# Antibody mutations at the interface with Bacteroidota HPr

Target, the phosphocarrier protein HPr (residues unprefixed): MISKDYVIYSAAGIHARPATALIKLAKTYQSVISLKKGDKTVRLNSMLNILAMATQAGDTLTVLVEGPDETEAAAAIDTFFTEQLKNL

Starting antibody Fv (heavy chain H: and light chain L:, each numbered sequentially): VH: EVQLVESGGGLVQPGGSLRLSCAASGFSLSDYSIHWVRQAPGKGLEWVASINLIFGYTSYADSVKGRFTISADTSKNTAYLQMNSLRAEDTAVYYCARNIWPTSRWVHLNALAYWGQGTLVTVSS VL: DIQMTQSPSSLSASVGDRVTITCRASQSASYNSVAWYQQKPGKAPKLLIYSASYLQSGVPSRFSGSRSGTDFTLTISSLQPEDFATYYCQQAGYYSVLTFGQGTKVELK

Structure prediction before any mutation:
Amino acid sequence: MISKDYVIYSAAGIHARPATALIKLAKTYQSVISLKKGDKTVRLNSMLNILAMATQAGDTLTVLVEGPDETEAAAAIDTFFTEQLKNL
Amino acid sequence: EVQLVESGGGLVQPGGSLRLSCAASGFSLSDYSIHWVRQAPGKGLEWVASINLIFGYTSYADSVKGRFTISADTSKNTAYLQMNSLRAEDTAVYYCARNIWPTSRWVHLNALAYWGQGTLVTVSS
Amino acid sequence: DIQMTQSPSSLSASVGDRVTITCRASQSASYNSVAWYQQKPGKAPKLLIYSASYLQSGVPSRFSGSRSGTDFTLTISSLQPEDFATYYCQQAGYYSVLTFGQGTKVELK
């Protein structure tokens, strides 16, 4: 299991458009990918669960990845949070 | 403060059973993985079993597969190792350990940052 | 499954010596999943290094870790009296399958 923390700087947080992009990204990998904020942990397979986290600017998200292609999944997630999220 | 306290060790005959407990404090088991690691007298460390409550899986060393069962009770914040069909080679100090927490970079969480003091299991032949 | 071959099994050294301990993984790891531990007699292991090269909080800076392919190294730059102990490497595979090296005992010369 590998993990990284991300601070969310997007003023809209993780709304429907970024949540849709994360779900599409997760479907391309065999690894299971989850988001954690505080005591809430959700898999990247449910729009409702992702939105229910109510992520806001300034929040820290922990991304957790487990599986045989976790390194490739981690690289894609890193690109999403550092480069793509700001455009969504 | 993070603490892990093992209990349930003792003397048992071959073919017998024991249940070890790992009582956790200072953190919630549901947010981590718990690992059992054993050390036979004068020998090295040997991984036994893991439970990951984040992803909901268990894993076992080949030497104990089918005989040992790891579990957790989150309401008691306690992990367990049920040991059945015990053999002389199962004689060891049994440690429970918790994984490391994430940082600002990608890390493997299966480095063991916190350890209990161990509980001795002796299987007399 | 990944096997960890740790060397040497023991060494004798003096205070102030540079000490190097090596672990070789039987397969190329897809990620830096190696940790290093120190253990003193009658005590639980203590984490020194995680992810091959990151120093655990509260561990002295004389400890360092490095990787070259499947070879992982723990270095103590200047051995102190409290560093006489047994050292273990540990690899983590997928789904929390862990493997320890056989250990290296560091003794006073």

All structures and binding outcomes here are model predictions, and none has been measured.

## Trial 1: H:F55Y and H:H108N

With H:F55Y and H:H108N, the binder is expected to bind much more tightly. In CDR-H2, H:F55 lies against M1, V32 and L64–E66. Tyrosine keeps an aromatic ring there and adds hydrogen bonds to S34 and the backbones of V32 and L64. CDR-H3 position H:108 touches I2 before and after. The new bonds plausibly explain the gain, though neither mutation is isolated. Both enter the running best.

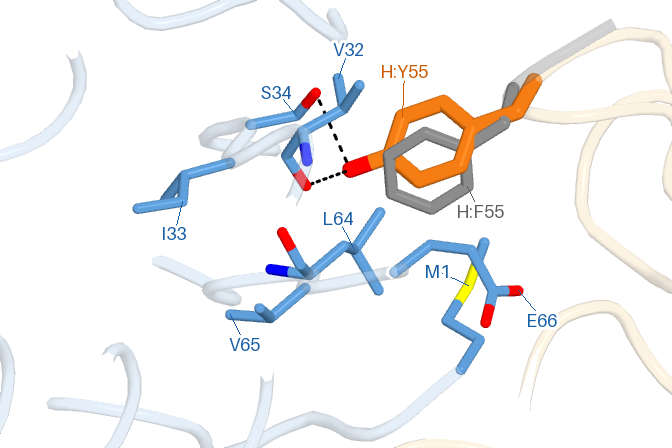
H:F55Y beside V32, S34 and L64, with the old side chain gray, the new one orange and target residues blue. These views use one predicted model apiece and draw its polar contacts as dashes; the text goes by what most predictions agree on, which may be fewer bonds.

## Trial 2: H:P102T

The H:P102T variant is set against the running best, and its predicted binding is far inferior. This CDR-H3 proline rests on the strand residues S3 and T62, whereas threonine only grazes S3. New contacts from H:W101 to L64 and H:T103 to D5 do not compensate. Proline's rigid ring may also hold the loop in shape.

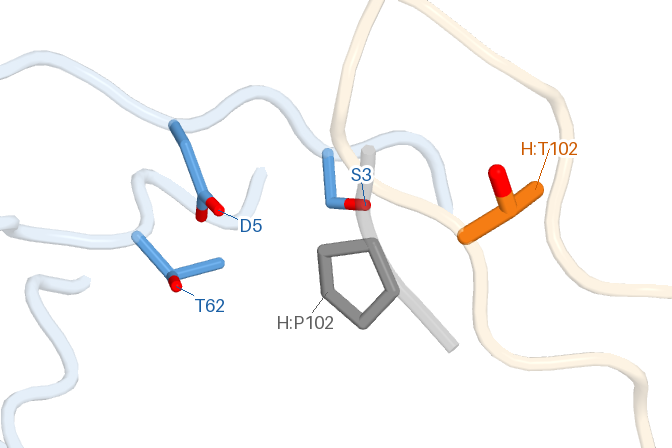
H:P102T with S3, D5 and T62.

## Trial 3: H:N52F

The H:N52F variant has been compared with the running best, and its modelled binding is much worse. Phenylalanine turns a marginal CDR-H2 contact with M1 into a full one, and H:I54 reaches K36. However, H:Y57 loses its packing against E66, and H:W106 its hydrogen bond to Y6. The added bulk may displace more valuable contacts.

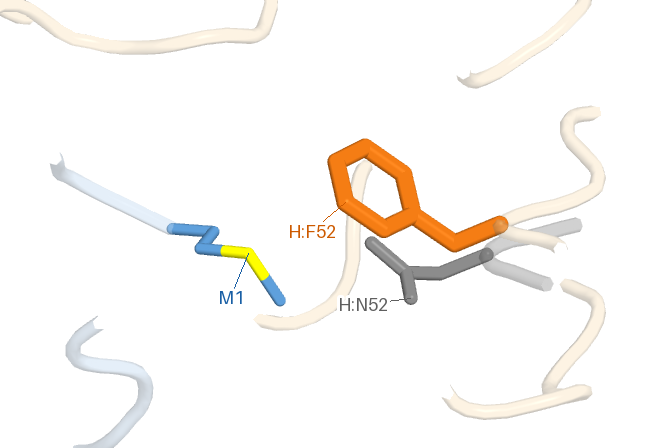
H:N52F next to M1.

## Trial 4: H:N108Y and L:Y31S

Predicted binding after H:N108Y and L:Y31S is far weaker. In CDR-L1, L:Y31 covers I2 and the helix residues T71 and A74, and hydrogen-bonds to the T71 backbone. The much shorter serine makes no lasting contact. H:Y108 still meets I2, but H:Y55 loses its E66 contact and its bonds to the V32 and L64 backbones. Either mutation could be responsible.

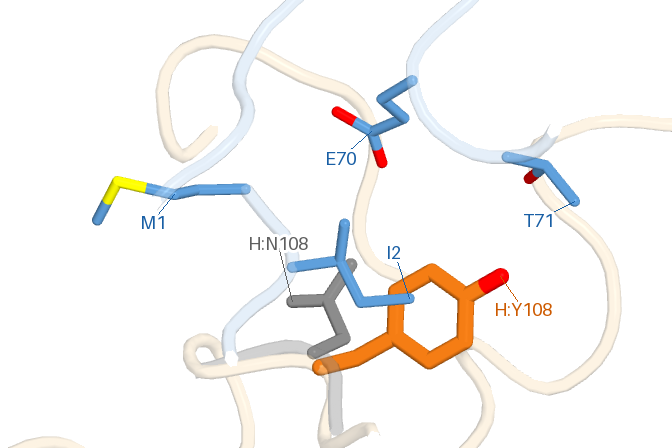
H:N108Y with M1, I2, E70 and T71.

## Trial 5: L:Y94L and L:V97I

With L:Y94L and L:V97I, both in CDR-L3, the binder is expected to bind more tightly. L:Y94 touches the target loop at G67 and P68, while leucine touches only G67. Neither residue at L:97 contacts the target consistently, so the contacts leave the gain unexplained. Both mutations join the running best.

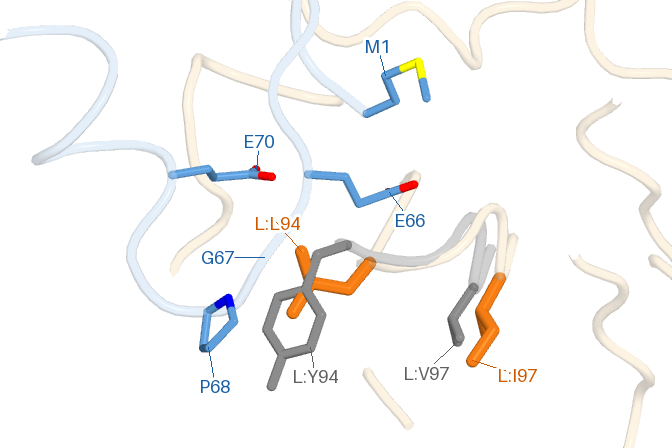
L:Y94L and L:V97I with E66, G67 and P68.

## Trial 6: H:I54V and H:V107I

Set against the running best, the H:I54V and H:V107I variant is far inferior in predicted binding. Beforehand, H:I54 makes hydrophobic contact with M1 and L64, and H:V107 pairs backbone to backbone with S3. The variant cannot be placed reliably on the target. Shortening the first side chain or enlarging the second may spoil a close fit.

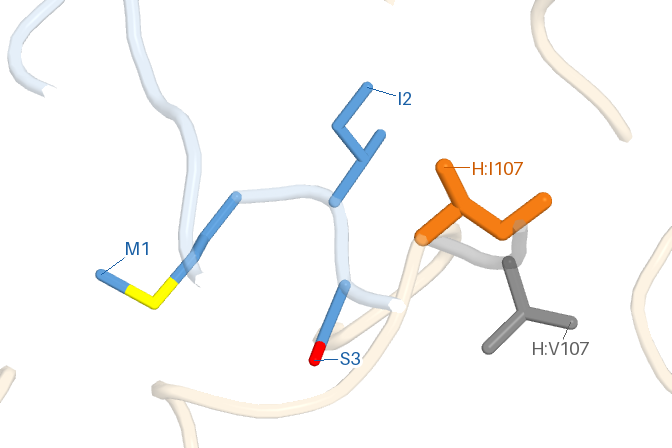
H:V107I with M1, I2 and S3, the variant overlaid on the earlier design's pose.

## Trial 7: H:I54L and H:Y57E

The variant with H:I54L and H:Y57E is predicted to bind much worse than the running best. Its position on the target is uncertain, so new contacts are unknown. Leucine reshapes the side chain facing M1 and L64. Glutamate replaces a CDR-H2 tyrosine that lies against E66 and hydrogen-bonds to it, which could bring like charges together.

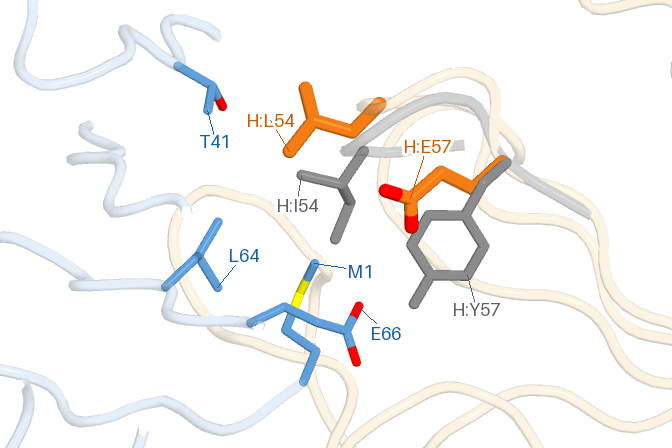
H:I54L and H:Y57E with M1, L64 and E66, superposed on the earlier design's pose.

## Trial 8: H:P102D and H:T103M

Modelled binding after H:P102D and H:T103M is far weaker. In the running best, H:P102 touches T62 and the H:T103 backbone hydrogen-bonds to that of D5. No dependable arrangement emerges for the variant. Losing proline may suffice, as trial 2 suggests, though methionine could contribute.

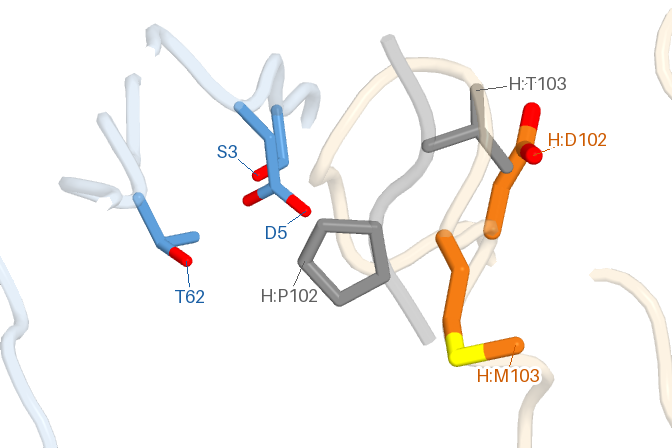
H:P102D and H:T103M with S3, D5 and T62, overlaid on the earlier design's pose.

## Trial 9: H:T103S and H:R105D

With H:T103S and H:R105D, the binder is expected to bind less tightly. Serine preserves the backbone bond to D5, and either residue at H:105 only brushes S3 and K4. The contacts do not explain the decline. Threonine's branching may steady CDR-H3, or the charge reversal may be unfavorable near acidic D5.

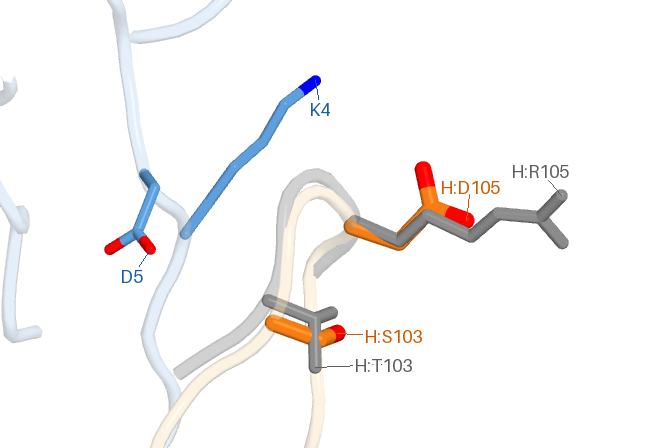
H:T103S and H:R105D with K4 and D5.

## Trial 10: H:Y55F and H:N108H

Against the running best, the H:Y55F and H:N108H variant shows far inferior predicted binding. This pair reverses trial 1. Phenylalanine touches more target residues, adding L64 and V65, but lacks tyrosine's hydrogen bonds to V32, S34 and L64. Histidine presses more closely on I2, and L:L94 gains P68. The hydrogen bonds appear to outweigh extra packing, although the two positions again change together.

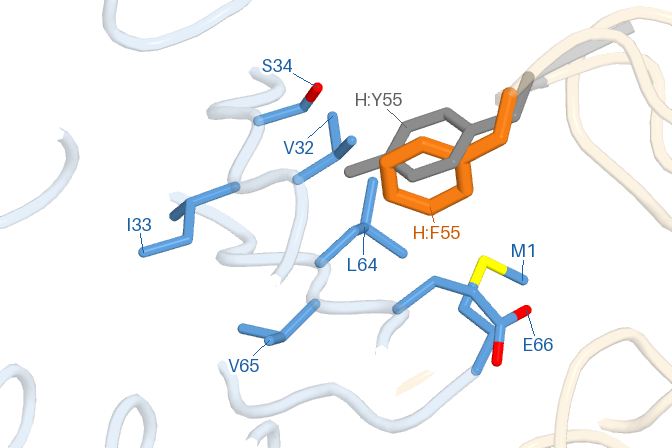
H:Y55F with V32, S34, L64 and V65.

## Trial 11: H:T103V

The H:T103V variant has been compared with the running best, and its computed binding is much worse. Valine has threonine's shape without the hydroxyl. The backbone bond to D5 gives way to a glancing contact, and H:Y55 loses its bond to the S34 backbone. The hydroxyl may help align the loop with the target strand, consistent with serine retaining the D5 bond in trial 9.

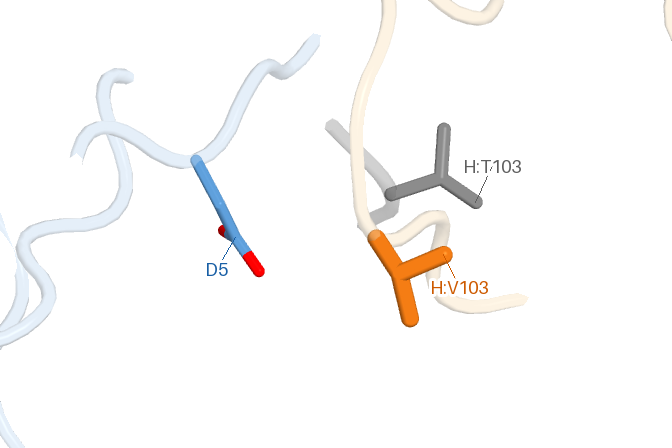
H:T103V next to D5.

## Trial 12: H:S104T and L:L94Y

Predicted binding after H:S104T and L:L94Y is far weaker. In CDR-H3, both serine and threonine at H:104 only skim K4 and D5. Tyrosine at L:94 keeps G67 and regains P68. The contacts offer no cause, but a preference for leucine would agree with trial 5, where this position also changes alongside another.

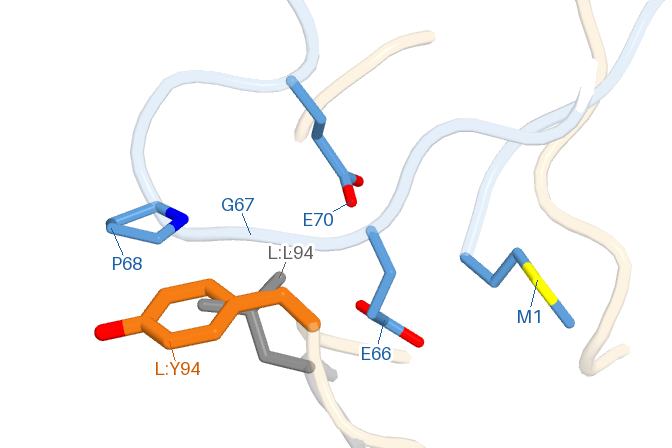
L:L94Y with G67, P68 and E70.

## Trial 13: L:Y95L

With L:Y95L, the binder is expected to bind much less tightly. This CDR-L3 position keeps its backbone hydrogen bond to E66, but leucine loses the tyrosine's packing against that residue. H:Y55 also loses its bond to the S34 backbone. A broad, flat ring probably covers the E66 side chain better than a branched aliphatic group.

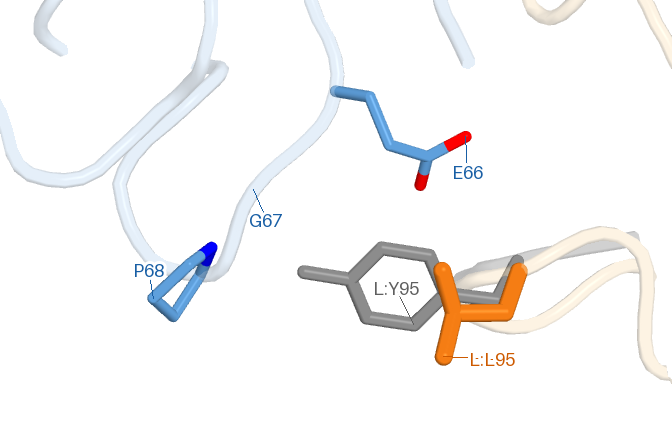
L:Y95L with E66, G67 and P68.

## Trial 14: H:S104D

The H:S104D variant is set against the running best, and its predicted binding is essentially indistinguishable. Like serine, aspartate makes only fleeting contact with K4 and D5, which may explain why the charge is tolerated. The running best retains serine.

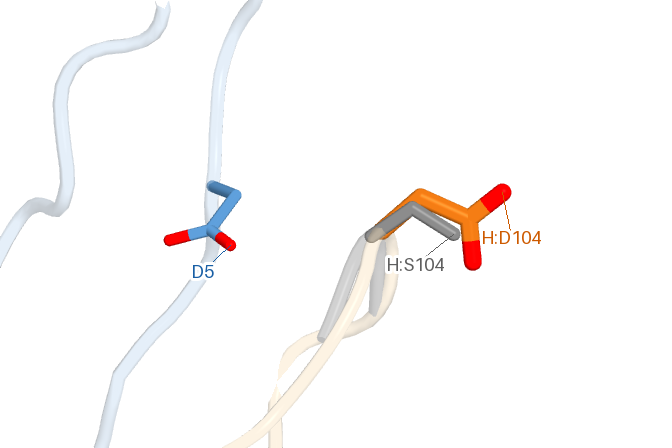
H:S104D next to D5.

## Trial 15: H:W101E

Compared with the running best, the H:W101E variant has better modelled binding. The CDR-H3 tryptophan touches K36 in the starting design but has no persistent target contact by this stage, and glutamate has none either. Long-range attraction to K36 is possible, though the contacts do not establish a cause. H:W101E is carried forward.

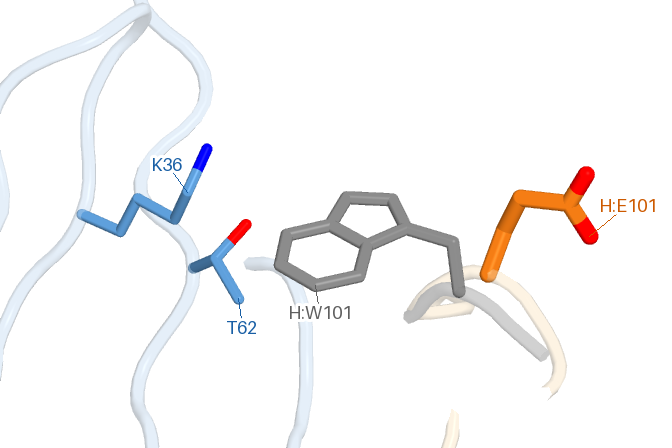
H:W101E with K36 and T62.

## Trial 16: H:S104N and H:N108L

Computed binding after H:S104N and H:N108L is far weaker. Beforehand, H:S104 grazes K4 and D5, and H:N108 lies against I2. The variant has no trustworthy placement. Since H:104 tolerates the similarly sized aspartate, losing the polar amide at H:108 is the likelier cause, though this is not tested alone.

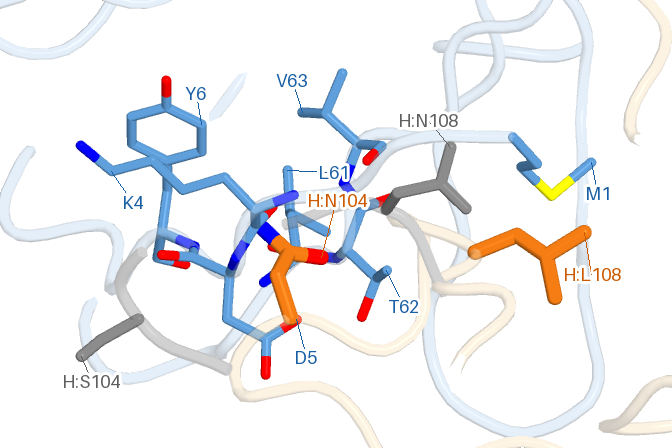
H:S104N and H:N108L with M1, K4 and D5, superposed on the earlier design's pose.

## Trial 17: H:T103N and H:W106K

With H:T103N and H:W106K, the binder is expected to bind much less tightly. In CDR-H3, H:W106 nestles among the strand residues I2–K4, Y6, V63 and V65 and the helix residues A74 and I77, and hydrogen-bonds to Y6. The variant's binding geometry is unresolved. Charged, flexible lysine probably suits this largely hydrophobic pocket poorly, and asparagine may disturb the pairing of H:103 with D5.

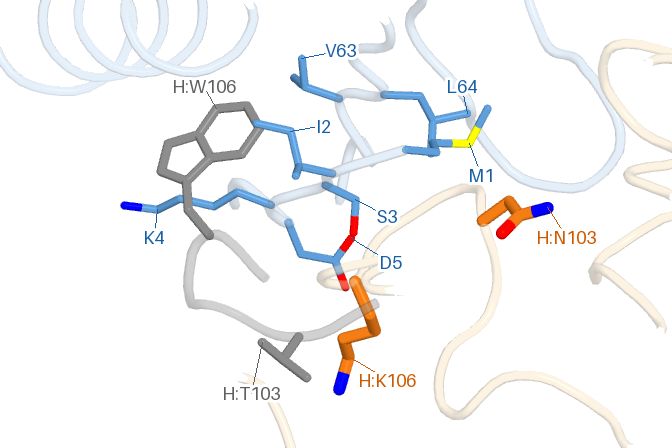
H:T103N and H:W106K with I2, K4, D5 and V63, overlaid on the earlier design's pose.

## The overall best design

The best design is that of trial 15, carrying H:F55Y, H:W101E, H:H108N, L:Y94L and L:V97I. It is predicted to bind far better than the start, with a confidently modelled interface.

Final sequence: VH: EVQLVESGGGLVQPGGSLRLSCAASGFSLSDYSIHWVRQAPGKGLEWVASINLIYGYTSYADSVKGRFTISADTSKNTAYLQMNSLRAEDTAVYYCARNIEPTSRWVNLNALAYWGQGTLVTVSS VL: DIQMTQSPSSLSASVGDRVTITCRASQSASYNSVAWYQQKPGKAPKLLIYSASYLQSGVPSRFSGSRSGTDFTLTISSLQPEDFATYYCQQAGLYSILTFGQGTKVELK

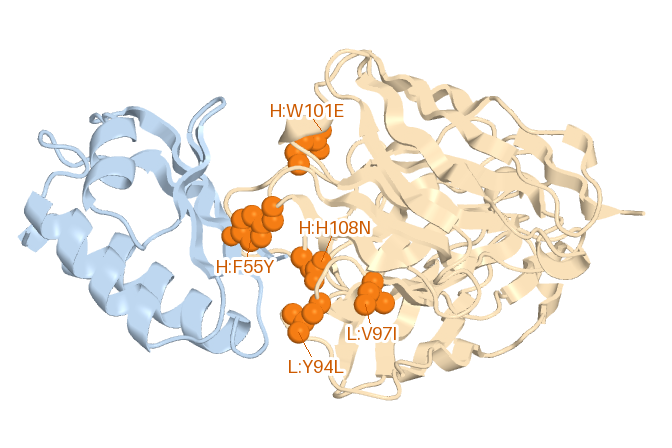
The final complex, with the target pale blue, the binder pale orange and side chains that differ from the start as orange spheres.

## What HPr wants from a binder

The predictions favor a CDR-H3 that runs along the target's N-terminal strand, with the H:T103, H:V107 and H:L109 backbones bonded to D5, S3 and M1. Proline at H:102 and threonine at H:103 appear to support this pairing, while tryptophan at H:106 fills the pocket between strands and helix.

Around this core, the models favor tyrosines: H:Y55 bonding to V32, S34 and L64, H:Y57 and L:Y95 against E66, and L:Y31 against the helix. Hydrophobic H:I54 covers L64, H:D31 forms a salt bridge with K36, and L:S30 hydrogen-bonds to E70. Glutamate is preferred to tryptophan at H:101. Asparagine at H:108, leucine at L:94 and isoleucine at L:97 are supported only in paired mutations.

The predictions argue against phenylalanine at H:52, replacing H:P102, removing the H:103 hydroxyl and trading the L:95 ring for leucine. Less directly, they disfavor an acid facing E66 and a charge in the tryptophan pocket. Extra packing alone does not reliably improve predicted binding, especially when hydrogen bonds are lost with it.